User: The target is a DNA primase/polymerase bifunctional N-terminal domain-containing protein from Streptomycetaceae.

Target sequence: MNAEAAPNDEPAAYPAAASPHAHAHPHAPLPYRPDWVPTSGHQLSRTGVQFDAVRIAGLRAEEVADELAAETGGAAGPIIREAVGQRWMYFLCPPGSAAGYRWPPGIMRLGGTSTSVGYVGVPALHGDTWPLAWYSRPSEQSRFVDPALLYATLCRLVGWRPLKEPC

Starting nanobody, numbered sequentially along the chain: QVQLQESGGGLVQPGGSLRLSCAASGFTVIDSNMSWVRQAPGEGREWVSVIFAGSGETYYVDSVKGRFTIARDNVKNTLYLLMDSLKSDDTAVYYCAKNDDDDLLLGAIYWGQGTQVTVSS

Expert: All structures and binding effects discussed here come from computed models of the complex, not from measurements.

User: What does Ile109Lys, in the binder's CDR3, do in the first round?

Expert: It is predicted to weaken binding. Ile109 only grazes target Val117, yet with lysine the binder has no reliable placement. A charge may be unwelcome beside that nonpolar residue. The starting design remains the reference for comparison.

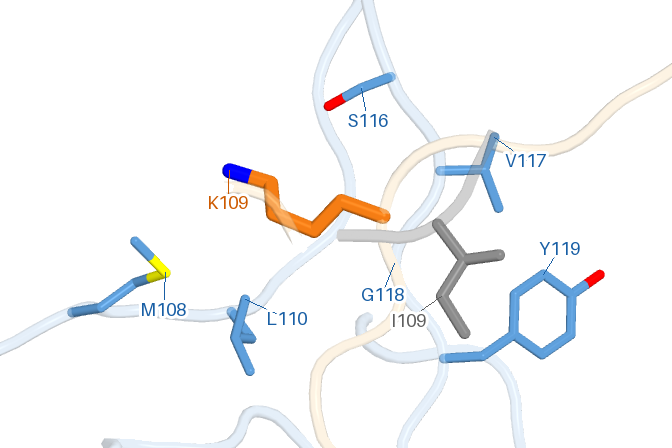
Ile109Lys is shown with the old side chain in gray, the new one in orange, and target residues including Leu110, Val117 and Tyr119 in blue. Throughout, dashed lines are the polar contacts of just the one model drawn; some don't hold up in repeat predictions, and the text doesn't count them.

User: And Ile109Leu?

Expert: This substitution is predicted to be harmless, but brings no gain and is not kept. Leucine brushes target Val117 just as isoleucine does, consistent with their similar size and hydrophobicity.

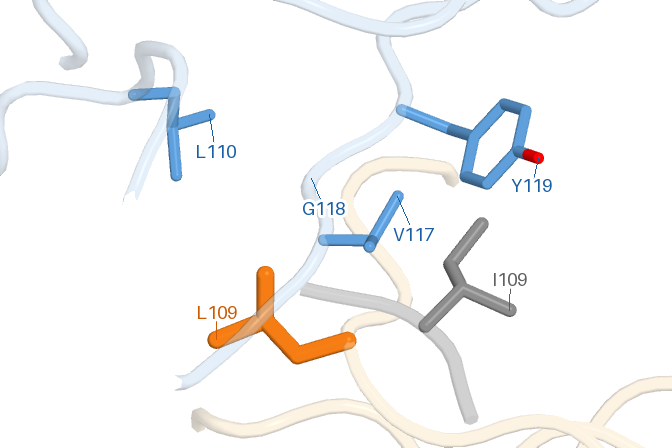
Ile109Leu is shown with target Leu110, Val117 and Tyr119.

User: What about Gly107Gln, in the same loop?

Expert: Predicted affinity decreases. Gly107 forms a backbone-to-backbone hydrogen bond with target Tyr119, while the variant cannot be placed with confidence. A side chain may obstruct the close approach of the two backbones.

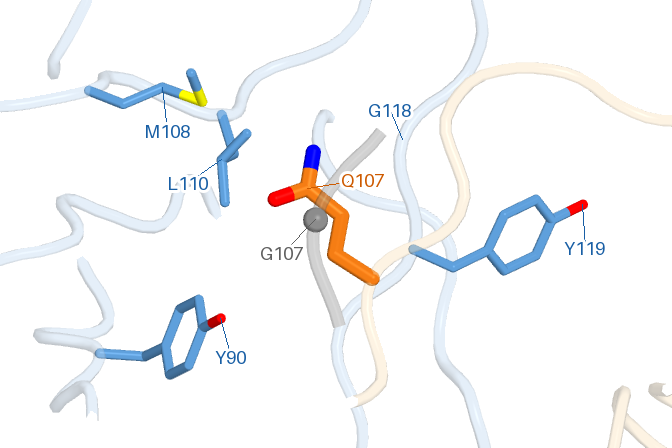
Gly107Gln is shown with target Tyr90, Leu110 and Tyr119.

User: How does Leu106Gln fare next door?

Expert: It is predicted to be harmful. Leu106 rests against target Tyr90, Val120 and Gly121, and a flexible, polar glutamine may fit that patch less well. The variant's model is too uncertain to show new contacts.

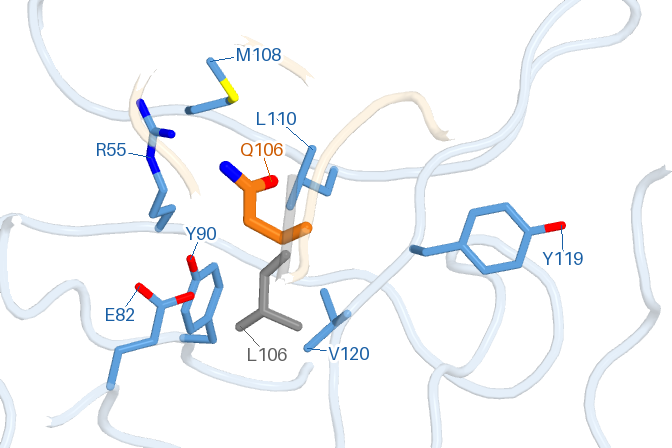
Leu106Gln is shown with target Glu82, Tyr90 and Val120.

User: What happens with Gly107Ile?

Expert: Binding is predicted to weaken. No dependable binding mode emerges to show whether the bond to target Tyr119 survives. Since polar and nonpolar replacements both lose, the likely problem is room, or a backbone shape that favors glycine.

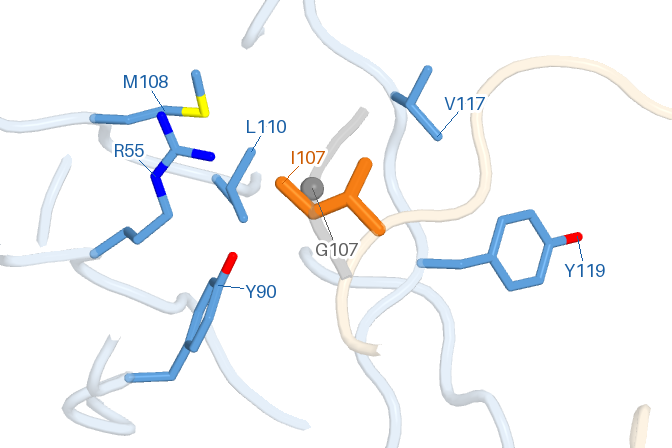
Gly107Ile is shown with target Tyr90, Val117 and Tyr119.

User: And Ile109Thr?

Expert: Predicted affinity falls, and the model settles on no convincing complex. Isoleucine's light contact with target Val117 hardly explains this, although the lysine, leucine and threonine results together suggest a preference for a sizeable hydrophobic residue.

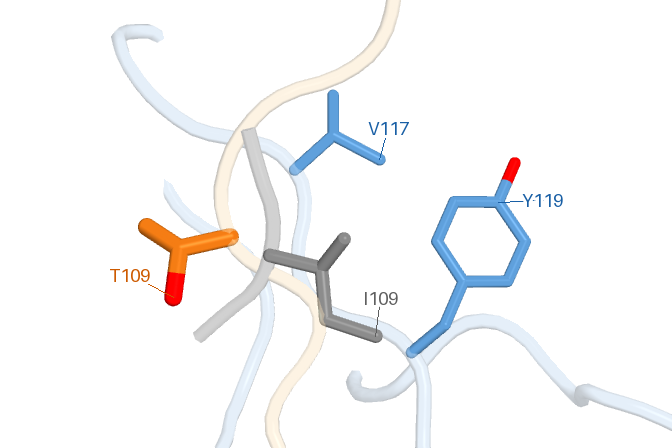
Ile109Thr is shown with target Val117 and Tyr119.

User: What does the CDR3 combination Asp103Gly/Leu104Pro/Leu106Asn do?

Expert: It is predicted to strengthen binding greatly and becomes the reference. Asp103 lies against target Trp88 and hydrogen-bonds to it, but sits near the like charge of target Glu82. Glycine gives up most of that contact and presumably relieves the repulsion. Leu104 touches target Pro131, whereas Pro104 covers target Trp88 and may stiffen the loop.

Asn106 keeps leucine's contacts with target Tyr90 and Val120, and adds hydrogen bonds to the backbone of target Gly121 and, through its own backbone, to target Glu82. Binder Leu105 also comes to rest on that glutamate. Because the substitutions arrive together, none can be credited alone.

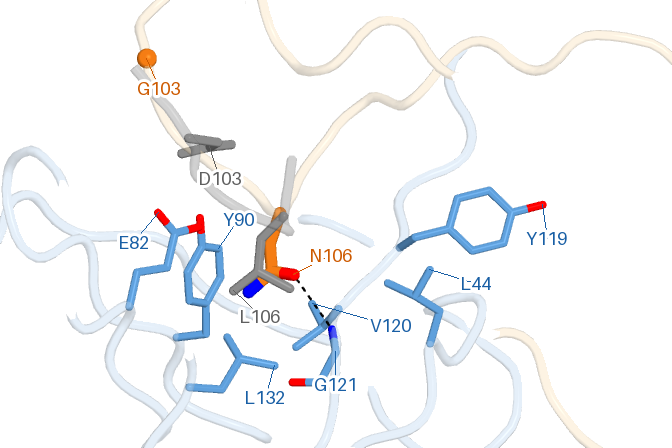
Leu106Asn and Asp103Gly are shown with target Glu82, Tyr90, Val120 and Gly121, with the old binder laid onto the new pose.

User: How does Asp100Ser/Leu105Phe/Asn106Ile, also in CDR3, compare with that?

Expert: Predicted affinity decreases, so the reference stands. Ser100 loses aspartate's salt bridge to target Arg55 and finds no stable partner. Ile106 lies against target Arg55, Tyr90, Leu110 and Val120, but lacks asparagine's hydrogen bonds. Phe105 trades target Val84 for Leu132 and Gly121, and its backbone bond moves from target Glu82 to Gly121. The lost polar interactions may outweigh the new packing, though the individual effects cannot be separated.

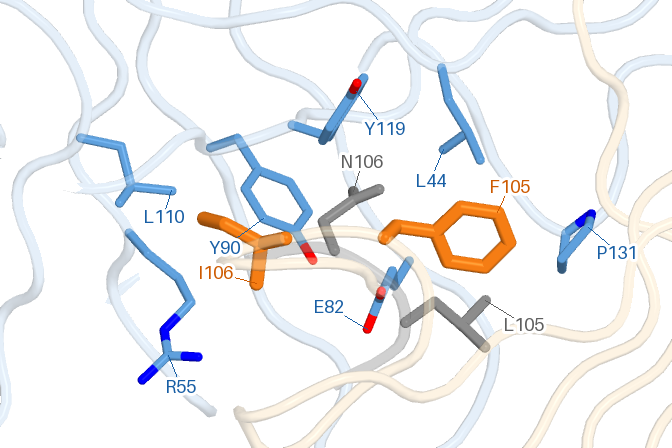
Leu105Phe and Asn106Ile are shown with target Arg55, Glu82, Tyr90 and Pro131.

User: What about Asn106Asp alone?

Expert: It is predicted to be very harmful, leaving no trustworthy placement. Aspartate has nearly asparagine's shape, but its side chain cannot donate a hydrogen bond to the backbone of target Gly121. It would also bring a negative charge near target Glu82. Either could explain the loss.

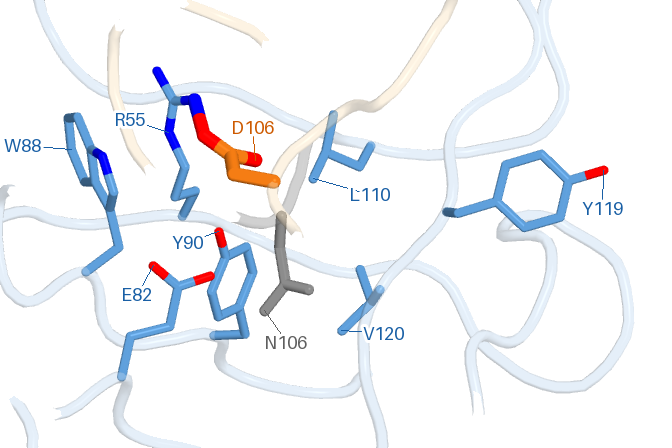
Asn106Asp is shown with target Glu82, Tyr90 and Val120.

User: And Ala108Leu, further along CDR3?

Expert: Predicted affinity increases, making this the new reference. Ala108 only skims target Val117, while Leu108 reaches target Leu44 and forms a backbone-to-backbone hydrogen bond with target Tyr119. The larger hydrophobic side chain plausibly anchors the loop against these strands.

The whole binder also shifts. Its framework loses the Arg45 backbone bond to target Leu44 and the Trp47 contacts with target His42. In exchange, binder Arg45, Trp47 and Phe52 settle against target Tyr119, Gly121 and Trp130, respectively, so the gain may not be purely local.

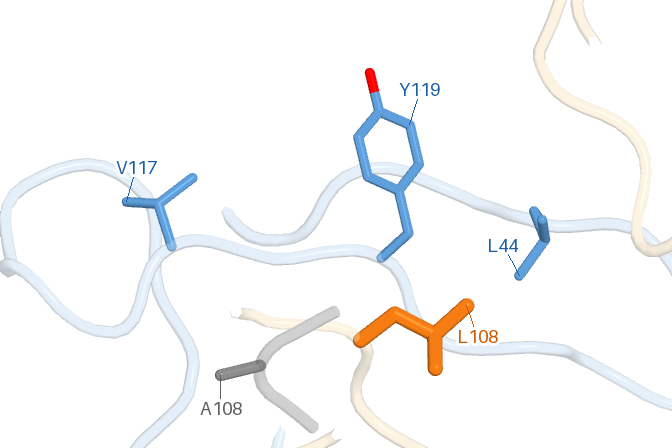
Ala108Leu is shown with target Leu44, Val117 and Tyr119.

User: What does Gly107Lys do in this background?

Expert: It is predicted to weaken binding sharply. Gly107 still bonds to the backbone of target Tyr119 in the reference, and the lysine variant cannot be positioned reliably. This again suggests little tolerance for a side chain here.

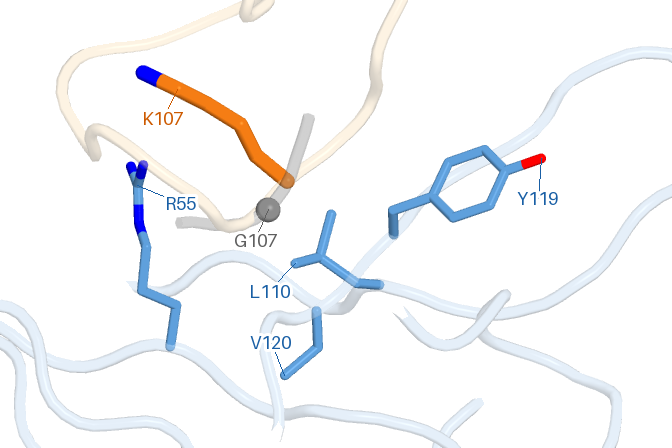
Gly107Lys is shown with target Arg55, Tyr119 and Val120.

User: How about Glu57Asn/Asp100Met/Pro104Arg, spanning CDR2 and CDR3?

Expert: Predicted affinity drops steeply. In the reference, Glu57 leans on target Trp130, Asp100 pairs with target Arg55, and Pro104 sits against target Arg55 and Trp88. The variant gives no credible complex to inspect, but removing a negative charge and adding a positive one near that arginine is a plausible cause.

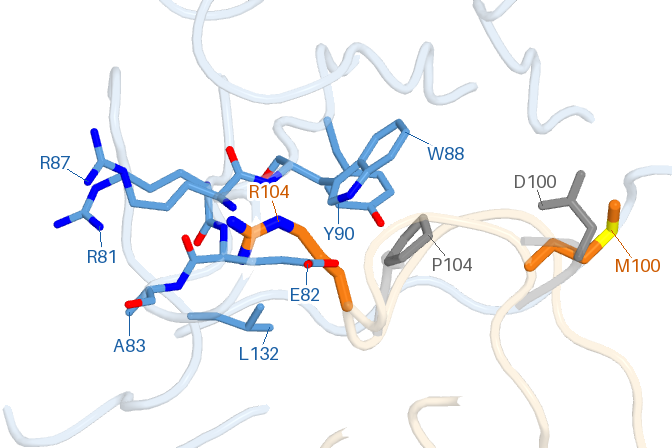
Pro104Arg and Asp100Met are shown with target Glu82, Trp88 and Tyr90, with the variant laid onto the earlier design's pose.

User: And Asp100Tyr/Pro104Arg/Asn106Met?

Expert: This set is predicted to be strongly harmful. Tyr100 loses the salt bridge, while Arg104 keeps proline's partners but puts a like charge beside target Arg55. Met106 fills much the same site as asparagine without its hydrogen bonds to target Glu82, Tyr90 and Gly121. The binder shifts, and its Asn99, Leu105 and Leu108 lose hydrogen bonds too. Packing alone seems unable to replace this polar network.

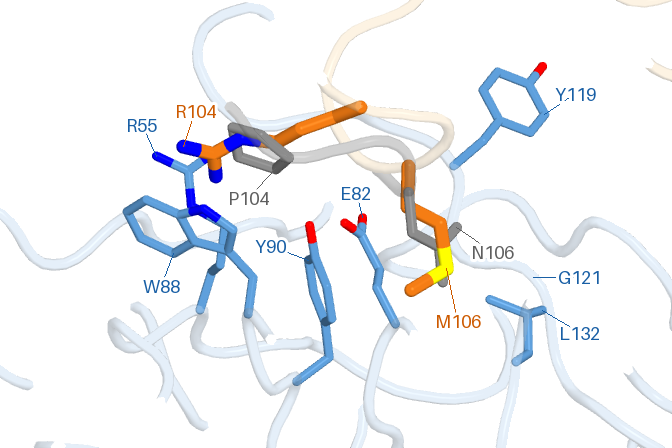
Asn106Met and Pro104Arg are shown with target Arg55, Glu82, Trp88 and Tyr90.

User: What does Tyr59Asp do in CDR2?

Expert: Binding is predicted to weaken greatly, so the reference is unchanged. Tyr59 hydrogen-bonds to target His42 and nestles against target His42, Trp130 and Pro131. Aspartate retains only the tryptophan contact, probably because it is too short and polar to span these rings. Elsewhere, binder Gly107 loses its bond to target Tyr119, and binder Ile109 parts from target Leu110.

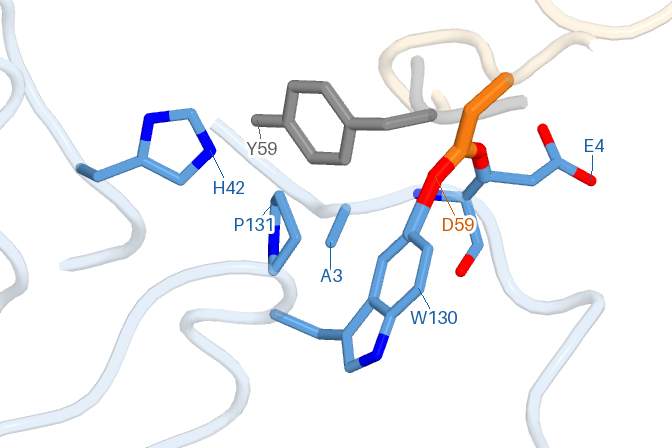
Tyr59Asp is shown with target His42, Trp130 and Pro131.

User: What about Leu105Phe by itself?

Expert: It is predicted to be helpful and is carried forward. Phenylalanine preserves leucine's backbone bond to target Glu82 and its contacts with target Glu82 and Pro131, while also reaching target Leu132. The ring probably fills this site more fully. Its earlier loss alongside Asp100Ser/Asn106Ile, before Leu108 was present, shows that a combination's result need not apply to each member.

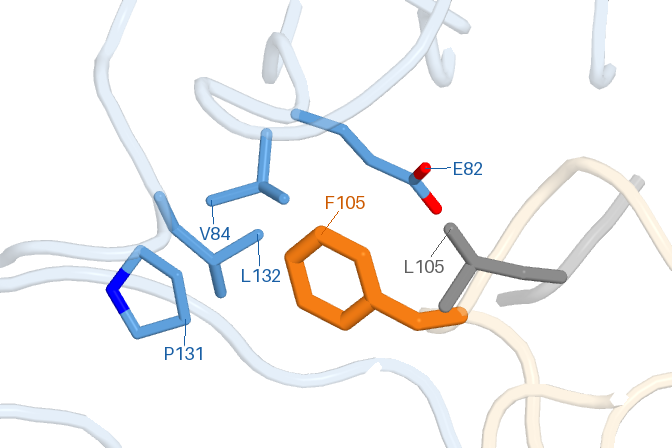
Leu105Phe is shown with target Glu82, Val84, Pro131 and Leu132.

User: Which design comes out best, and what does this target want from a binder?

Expert: The best carries Asp103Gly/Leu104Pro/Leu105Phe/Leu106Asn/Ala108Leu, with a confidently modelled interface and far stronger predicted binding than the start.

Its sequence is: QVQLQESGGGLVQPGGSLRLSCAASGFTVIDSNMSWVRQAPGEGREWVSVIFAGSGETYYVDSVKGRFTIARDNVKNTLYLLMDSLKSDDTAVYYCAKNDDDGPFNGLIYWGQGTQVTVSS

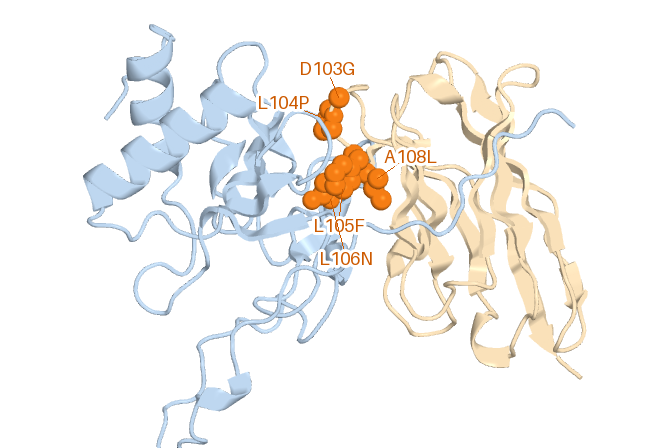
The final complex is shown with the target in pale blue, the binder in pale orange, and side chains that differ from the start as orange spheres.

The predictions favor a CDR3 that combines close packing with specific polar bonds. Binder Asp100 pairs with target Arg55, and the neutral Asn106 bonds to target Glu82, Tyr90 and Gly121. Large hydrophobic side chains suit binder position 105, against target Pro131 and Leu132, and position 108, against target Leu44. Glycine is preferred at binder position 107, and isoleucine or leucine at 109. Support for Asp100, Gly103 and Pro104 comes only from combined substitutions.

Outside that loop, the models favor the binder's aromatic Tyr59 against target His42, Trp130 and Pro131. Binder Phe52 and framework Val37, Arg45, Trp47 and Trp111 add packing, though they are never varied.

The predictions argue against side chains at binder position 107, polar residues at 109, aspartate at 59 or 106, and combinations that remove the salt bridge to target Arg55 or put a positive charge beside it.